Interviewer: What surface of the target does the binder cover?

Designer: The target is a DsrE family protein from Natrialbaceae. The covered patch joins an arginine-bearing helix near its N-terminus to acidic loops and some exposed hydrophobic side chains. All structures and binding changes here are computed predictions, unconfirmed by measurement.

Interviewer: The target sequence is: MNRRQYLAGTGVLVSSGAIGATETGRAHENNNSSNRTGEETDGGQGPATRTVLHLSSDDVAVQEMALMNAKNLLEDPTVNNREIRFVANMRAIFAYVEGETEHADLVRSLAESGVEFKACENAMATLDVSESELLPVVDTVPSAVGEIAKRQAEGYGYLKVP

The starting design, a 90-residue minibinder, is: NNYTLAEQNIMFKQFIELALDLSDAVDDGDFKEADRFFGIQIEFIKQASPKNRKRYKRLLKRFIFKDEILGDADGRIIIKYFQGLIKLLN

Computed backbone of the complex, before any changes:
Amino acid sequence: MNRRQYLAGTGVLVSSGAIGATETGRAHENNNSSNRTGEETDGGQGPATRTVLHLSSDDVAVQEMALMNAKNLLEDPTVNNREIRFVANMRAIFAYVEGETEHADLVRSLAESGVEFKACENAMATLDVSESELLPVVDTVPSAVGEIAKRQAEGYGYLKVP
Amino acid sequence: NNYTLAEQNIMFKQFIELALDLSDAVDDGDFKEADRFFGIQIEFIKQASPKNRKRYKRLLKRFIFKDEILGDADGRIIIKYFQGLIKLLN
């Protein structure tokens, strides 16, 4: 990878959406996967899952892979997703900055589908990012590690992405 | 000057390309071209809205961080150019 590609974050790994799917915990299959037409079916789905995904990278290609992991999780008919939270800390918060992110459309689309995006306020302060500069669909939390610790204490599954 | 949001976004994208062009010039050993791209970036800074001045400064800091991780000789030269632009943004 030359310096231009490295600085711009252009990478060949953008299409590697299968990486996270092979390492997800088992969700026992249910046979209602063909019926996802906007209907909600209680009792006919597998165990409800709650997942917190964690991204720390400023690399544009790594950010895209992580967002595709969230998309794959959301769209996996074998997983009964109750909640998906996507927490960014460190320089990963630049994936959330309006006008600077390469991923605004994907983040908005995932948020519309129910993914909860969280930015670390400590990282924002260090990197001089104000809340008004974030994509509107993104919420803030005091610290990413605190958010993750609370969710894990509540029984959420944790995945560092990608 | 009073640019629309769309104009500010176009100018920001152009500033990114100029930073990358400067980086390429240094990698090629073409310091005359590196100095030329540096000069064009100075003109962008002089004309930048407050919003774009903040964006340019953050971008240059992000690129400096990436080049510090690489740690190569050309990256150290590129960092010096970007630090010079940051001084004009302070």
């Amino acid at each position: 990878m030359n310096r231009r590609q490295y600085l711009a974050g252009t990478g060949v790994l953008v299409s590697s959406g299968a990486i996270g799917a092979t390492e997800t915990g088992r969700a026992h299959e249910n046979n209602n996967s063909s019926n996802r037409t906007g209907e909600e079916t209680d009792g006919g789905q597998g165990p409800a899952t709650r997942t917190v995904l964690h991204l720390s990278s400023d690399d544009v290609a790594v950010q895209e892979m992580a967002l595709m992991n969230a998309k794959n999780l959301l769209e996996d008919p074998t997983v009964n997703n109750r909640e998906i939270r996507f927490v960014a800390n460190m320089r990963a918060i630049f994936a959330y900055v309006e006008g600077e992110t390469e991923h605004a459309d994907l983040v908005r689309s995932l948020a519309e589908s129910g993914v909860e995006f969280k930015a670390c306020e400590n990282a924002m302060a260090t990197l001089d990012v104000s809340e008004s500069e974030l994509l509107p669909v993104v919420d803030t939390v005091p610290s990413a590690v605190g958010e993750i610790a609370k969710r894990q204490a509540e029984g959420y599954g944790y995945l560092k992405v990608p | 000057n009073n640019y629309t949001l769309a104009e500010q976004n176009i100018m920001f994208k152009q500033f990114i390309e100029l930073a990358l062009d400067l980086s390429d010039a240094v990698d090629d050993g073409d310091f005359k071209e590196a100095d030329r791209f540096f000069g064009i970036q100075i003109e962008f800074i002089k004309q930048a809205s407050p919003k774009n001045r903040k964006r340019y400064k953050r971008l240059l800091k992000r690129f400096i961080f990436k080049d510090e991780i690489l740690g190569d000789a050309d990256g150290r030269i590129i960092i010096k150019y970007f630090q010079g632009l940051i001084k004009l943004l302070n």

How do they meet?

Designer: Mainly through the binder's helices 1 and 3. Its D21, D24 and D27 pair with target R3 or R4, while its K54, R58 and R62 reach target acids. This design is our first template, meaning the best so far, on which each mutant is built and against which it is compared.

Interviewer: Take D24K/R62E. In helix 1, D24 forms a salt bridge with target R4. In helix 3, R62 pairs with target D58 and lies against F94.

Designer: Predicted binding is reduced, and the mutant has no reliable placement. Both swaps put like charges where opposite ones met, so either could be responsible.

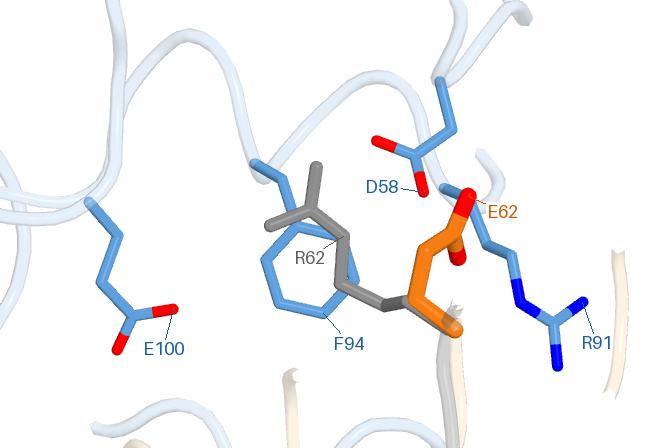
R62E overlaid on the template's pose near target D58 and F94, with the old side chain gray, the new one orange and target residues blue. Only one of the repeated predictions is pictured each time, with dashes for its possible hydrogen bonds; some don't hold up in repeat predictions, and the text doesn't count them.

Interviewer: What about I16E/L20Y, in helix 1? I16 has no lasting contact, and L20 rests on target R4 and L7.

Designer: Predicted binding is improved, and this becomes the template. Y20 keeps those contacts and reaches target A8, while binder K13 now engages target E100 and E102. The larger ring may help, though the swaps aren't separated. E16 sits near the like-charged target E102, which hardly explains a gain.

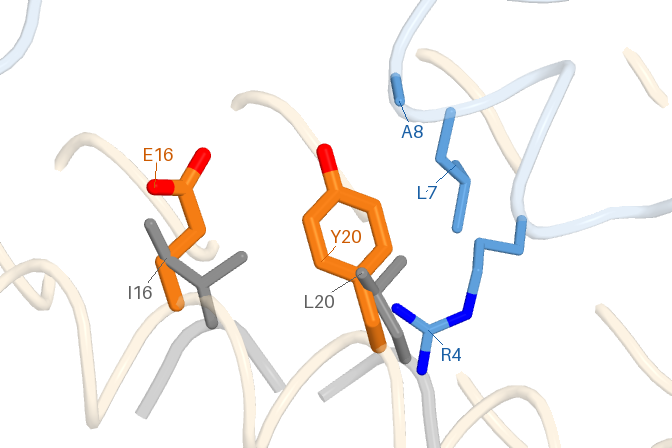
I16E/L20Y, shown with target R4, L7 and A8.

Interviewer: In helix 3, R62G/L70Y changes an arginine now lying on target F94, close to R91, and a leucine touching target Y6.

Designer: It scores far below the template, with no trustworthy pose. Glycine gives up the side chain and tends to loosen helices, while tyrosine might crowd target Y6.

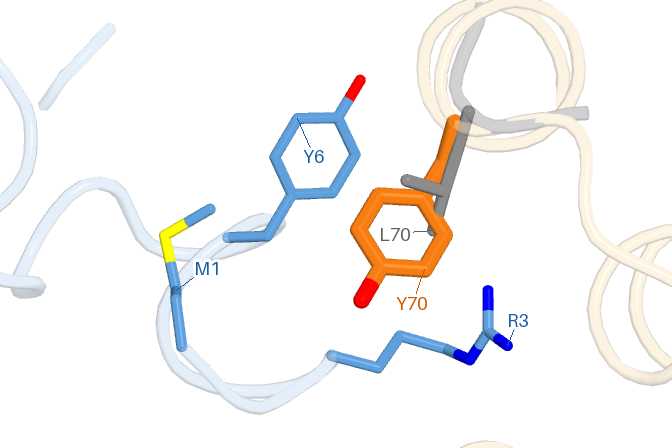
L70Y on the template's pose, near target M1, R3 and Y6.

Interviewer: And K51L? That helix 3 lysine has no regular partner on the target.

Designer: Predicted binding is essentially unchanged, so the template stays. L51 touches target E133, and binder R55 moves its backbone hydrogen bond from target G99 to E98. A leucine probably gains little from lying against a charged residue.

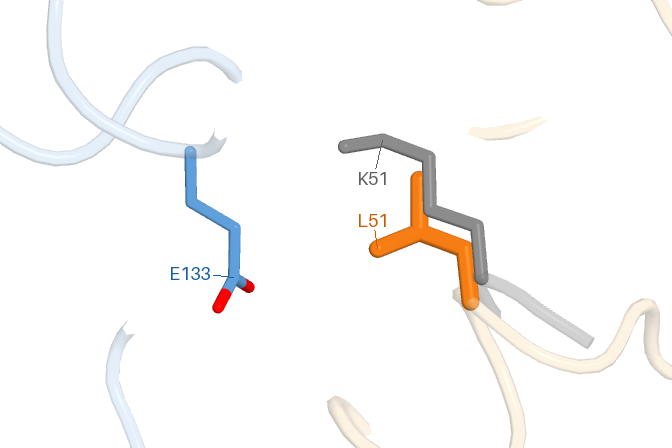
K51L beside target E133.

Interviewer: K51E/D74P changes the same lysine, plus a helix 4 aspartate that grazes target R3.

Designer: Predicted binding is much weaker, and the placement becomes uncertain. Since leucine is tolerated at 51, losing lysine is an unlikely cause. The new acid may repel target E133, or proline may disturb helix 4.

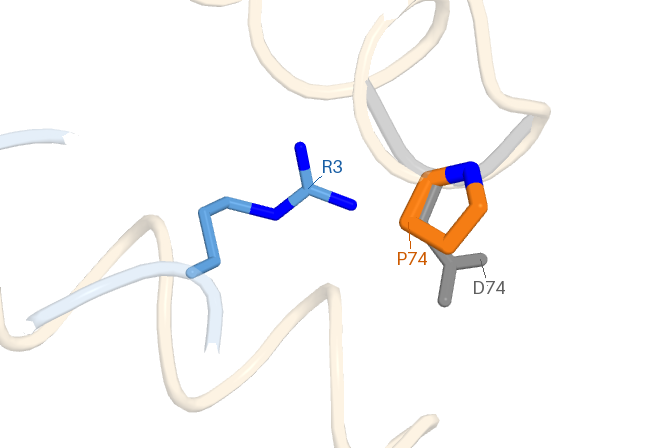
D74P on the template's pose, near target R3.

Interviewer: How does K54R/F63Y fare, in helix 3? K54 pairs with target D128 and E133 and hydrogen-bonds to the D128 backbone. F63 rests on target L7.

Designer: It is expected to hurt greatly, leaving no dependable pose. Both swaps look conservative, but arginine's broad tip may not fit where lysine does, and tyrosine brings a hydroxyl to a hydrophobic contact.

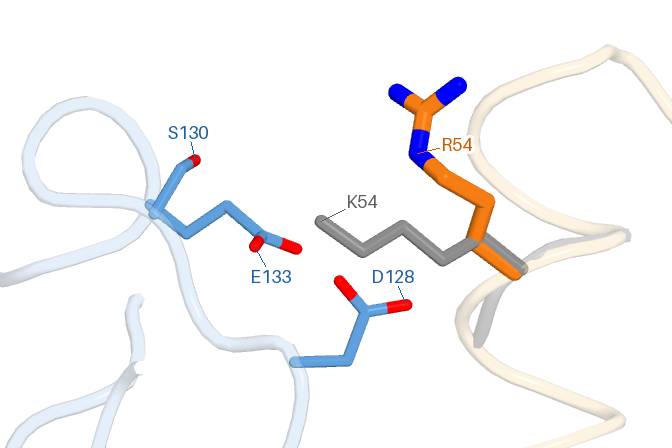
K54R on the template's pose, near target D128, S130 and E133.

Interviewer: Consider E17K/K66N. E17, in helix 1, pairs with target R4. K66, in helix 3, pairs with target D58 and has packing and hydrogen bonds with Y6 and L7.

Designer: Predicted binding is sharply reduced, and no clear pose emerges. Lysine at 17 would face a positive arginine, and asparagine at 66 lacks the charge and reach for target D58. Either could matter.

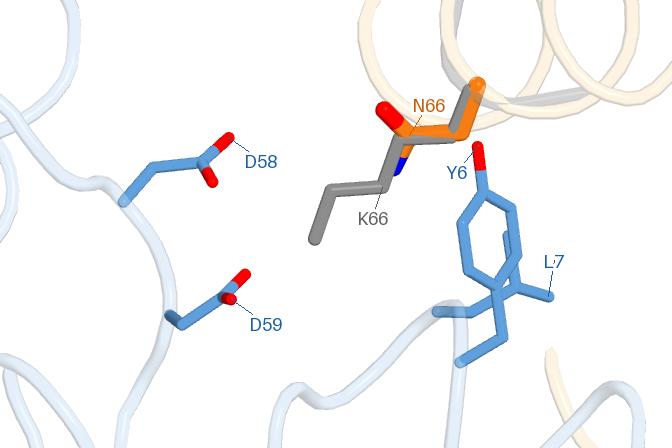
K66N on the template's pose, near target Y6, L7 and D58.

Interviewer: What does K13F do? In helix 1, K13 lies along target E100, hydrogen-bonds to its backbone and forms a salt bridge with E102.

Designer: It is predicted to diminish binding, and the pose is no longer well defined. Phenylalanine can supply neither the hydrogen bond nor the charge, which this acidic loop appears to favor.

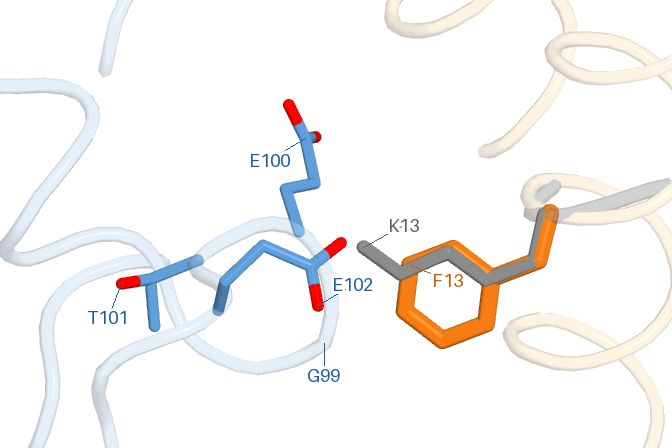
K13F on the template's pose, near target E100 and E102.

Interviewer: Then D27A/R58S. D27, in helix 1, pairs with target R3. R58, in helix 3, covers target F94 and V129, pairs with E100 and E133, and hydrogen-bonds to the D128 backbone.

Designer: This mutant scores far below the template and finds no convincing placement. Arginine offers a long stem for packing and a charged tip for acids, and serine replaces neither. I suspect that loss, but D27A also removes a salt bridge.

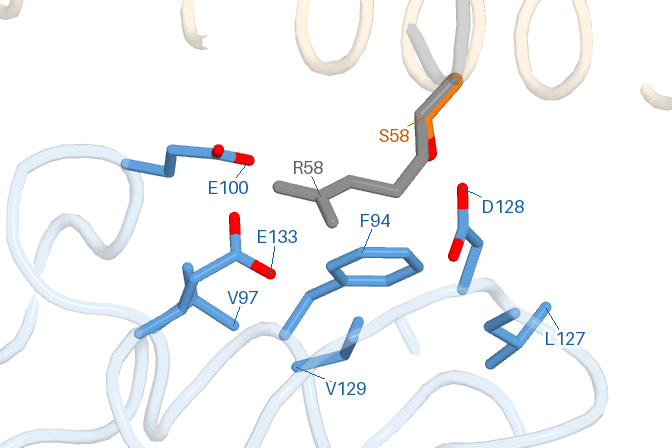
R58S on the template's pose, near target F94, E100, V129 and E133.

Interviewer: R55M/R62K alters two helix 3 arginines. R55 pairs with target E100 and hydrogen-bonds to the G99 backbone, while R62 lies on target F94.

Designer: Predicted binding is weaker, without a reliable pose. Methionine keeps length at 55 but loses the polar interactions. Lysine keeps the charge at 62 but lacks arginine's flat tip, which may suit an aromatic neighbor.

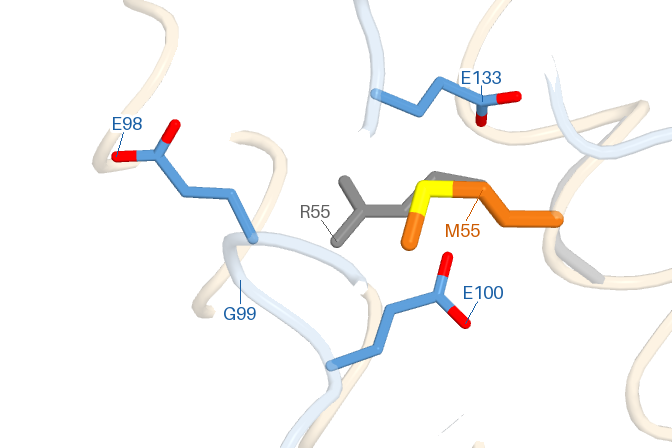
R55M on the template's pose, near target G99 and E100.

Interviewer: And Q14E/E17W, in helix 1? Q14 makes no consistent contact, and E17 has its salt bridge with target R4.

Designer: Predicted binding is greatly improved, making this the template. Neither new residue touches the target steadily, so their own contacts don't explain it. Elsewhere, binder R62 gains a salt bridge with target E100, and binder D24 a hydrogen bond to the R4 backbone. Some contacts with target Y6, L7 and A8 disappear. The binder may settle better against the acidic patch, and the salt bridge at 17 appears dispensable.

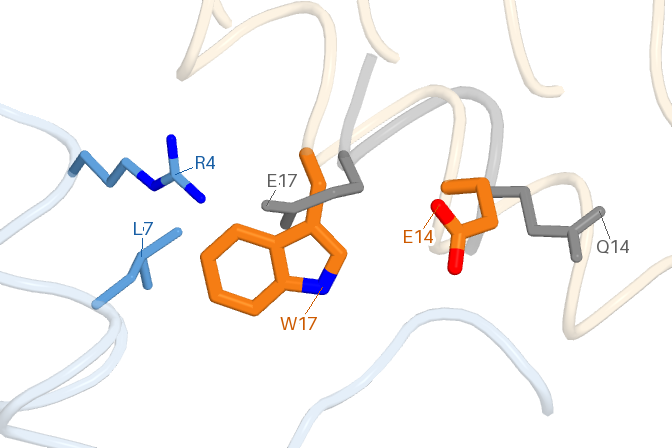
Q14E/E17W, shown with target R4 and L7.

Interviewer: What about R55H alone? The arginine still contacts target E100 and the G99 backbone.

Designer: It is expected to hurt badly, and the pose becomes doubtful. Histidine is shorter and mostly neutral. As with methionine, the likely problem is the missing positive charge at target E100, and here no second swap clouds the comparison.

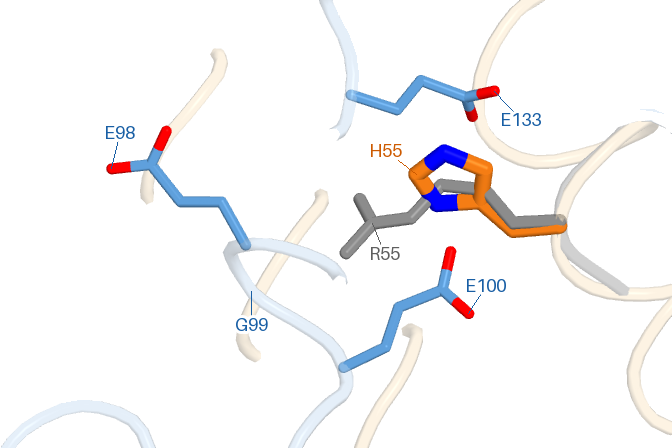
R55H on the template's pose, near target G99 and E100.

Interviewer: K13Y replaces the lysine that still holds target E100 and E102. What follows?

Designer: Predicted binding is far weaker, with no settled placement. Tyrosine can donate a hydrogen bond, but, like phenylalanine, it is bulky and uncharged. Both results suggest that this site prefers a flexible, positive side chain.

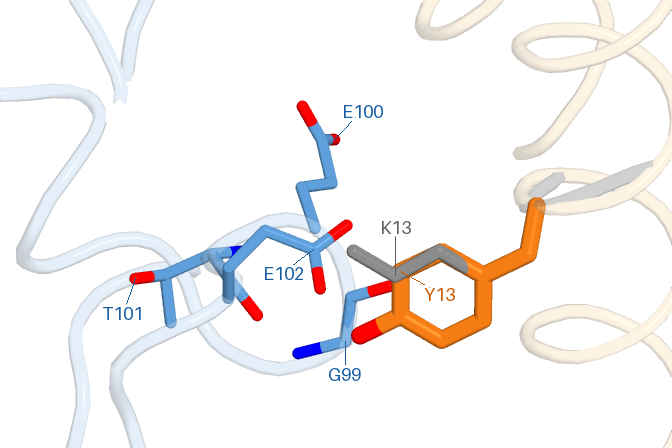
K13Y on the template's pose, near target E100 and E102.

Interviewer: Take D21W/R62M. D21, in helix 1, pairs with target R4. R62 now pairs with both target D58 and E100 while resting on F94.

Designer: The pair is predicted to diminish binding greatly, and no credible pose remains. Methionine might still cover target F94, but it cannot form salt bridges. Tryptophan removes another charge pair and adds bulk, so the cause may be shared.

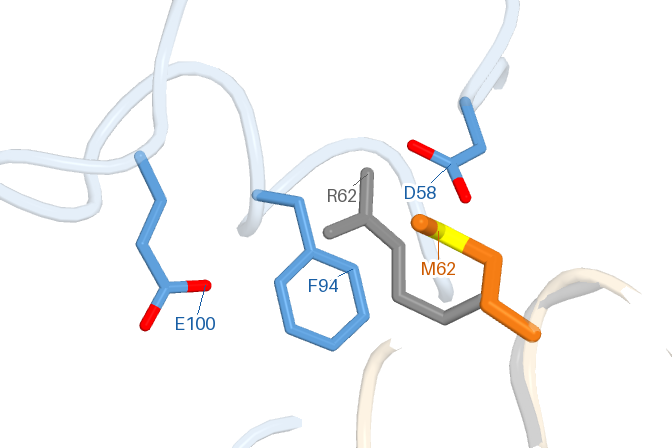
R62M on the template's pose, near target D58, F94 and E100.

Interviewer: How about L5K, early in helix 1, where the leucine has no stable contact?

Designer: It scores above the template and takes its place. K5 only brushes target E98. A positive charge at the rim of the acidic loop plausibly adds attraction, though such a light contact is thin evidence.

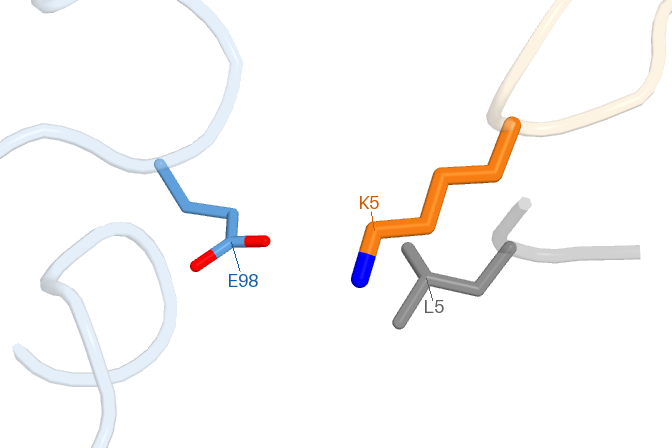
L5K beside target E98.

Interviewer: A19P/D21E changes two helix 1 residues, neither steadily touching the target in this template.

Designer: Predicted binding is drastically reduced, with no dependable pose. Lost contacts don't account for it. Proline in mid-helix breaks backbone hydrogen bonding and could distort the binder, although the longer acid at 21 can't be excluded.

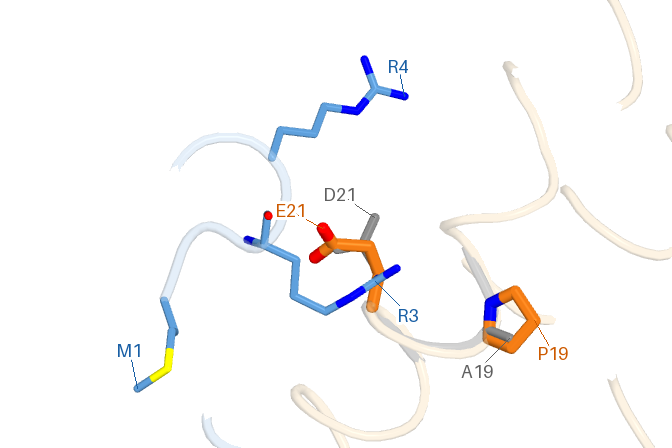
A19P/D21E on the template's pose, near target M1, R3 and R4.

Interviewer: And E16Q/Y20E, in helix 1? E16 sits near the like-charged target E102, and Y20 now only skims target R3.

Designer: It scores about level with the template, which stays. The pose shifts, with Q16 lightly touching target E102 and E20 lightly touching R3. Both positions may be peripheral here, or the swaps may offset each other.

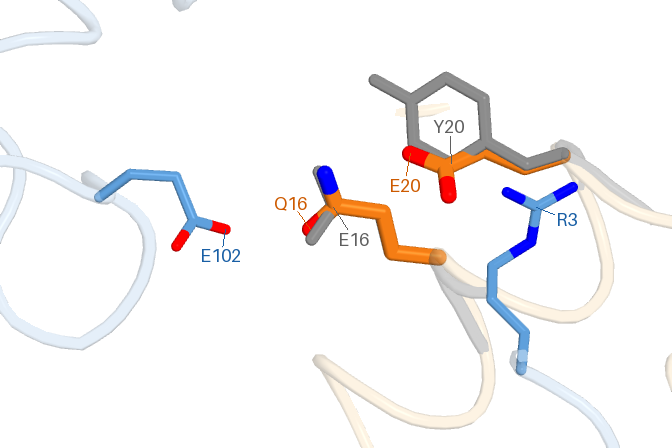
E16Q/Y20E near target R3 and E102, with the old binder overlaid on the new pose.

Interviewer: Which design comes out best overall?

Designer: The one carrying L5K/Q14E/I16E/E17W/L20Y. Its predicted binding is much stronger than the starting design's, and its modelled interface is confident. There, W17 does rest on target L7.

Its sequence is: NNYTKAEQNIMFKEFEWLAYDLSDAVDDGDFKEADRFFGIQIEFIKQASPKNRKRYKRLLKRFIFKDEILGDADGRIIIKYFQGLIKLLN

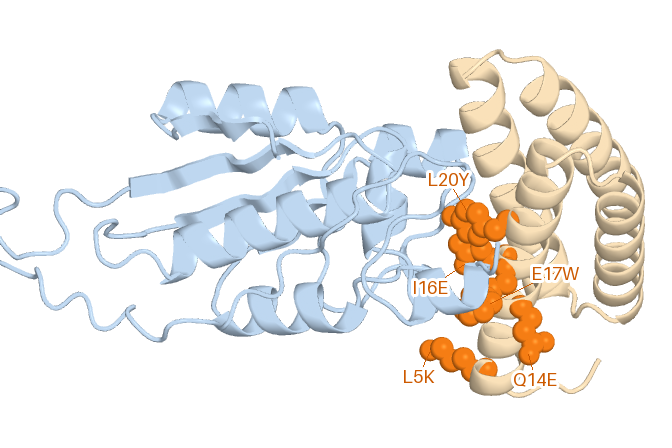
The final complex, with the target pale blue, the binder pale orange and side chains that differ from the start as orange spheres.

Interviewer: So what does this target want from a binder?

Designer: The predictions favor long, positive side chains facing its acidic loops. Single swaps give the clearest support for binder K13, at target E100 and E102, and binder R55, at target G99 and E100. Binder K54 serves target D128 and E133, R58 spans target E100, E133, F94 and V129, and R62 links target D58, E100 and F94. Those three change only in paired swaps, so their individual importance is less certain.

Around this core, the models place binder F12 on target E100, F65 on R91 and K66 on D58, and favor a lysine at binder position 5, near target E98. The target's N-terminal helix accepts packing from binder W17 and D24, and the original salt bridges to its arginines are absent from the final interface.

The predictions argue against aromatic rings at binder position 13 and neutral replacements at 55. More tentatively, they disfavor reversing paired charges, shortening the basic side chains of helix 3, and putting proline or glycine into the helices.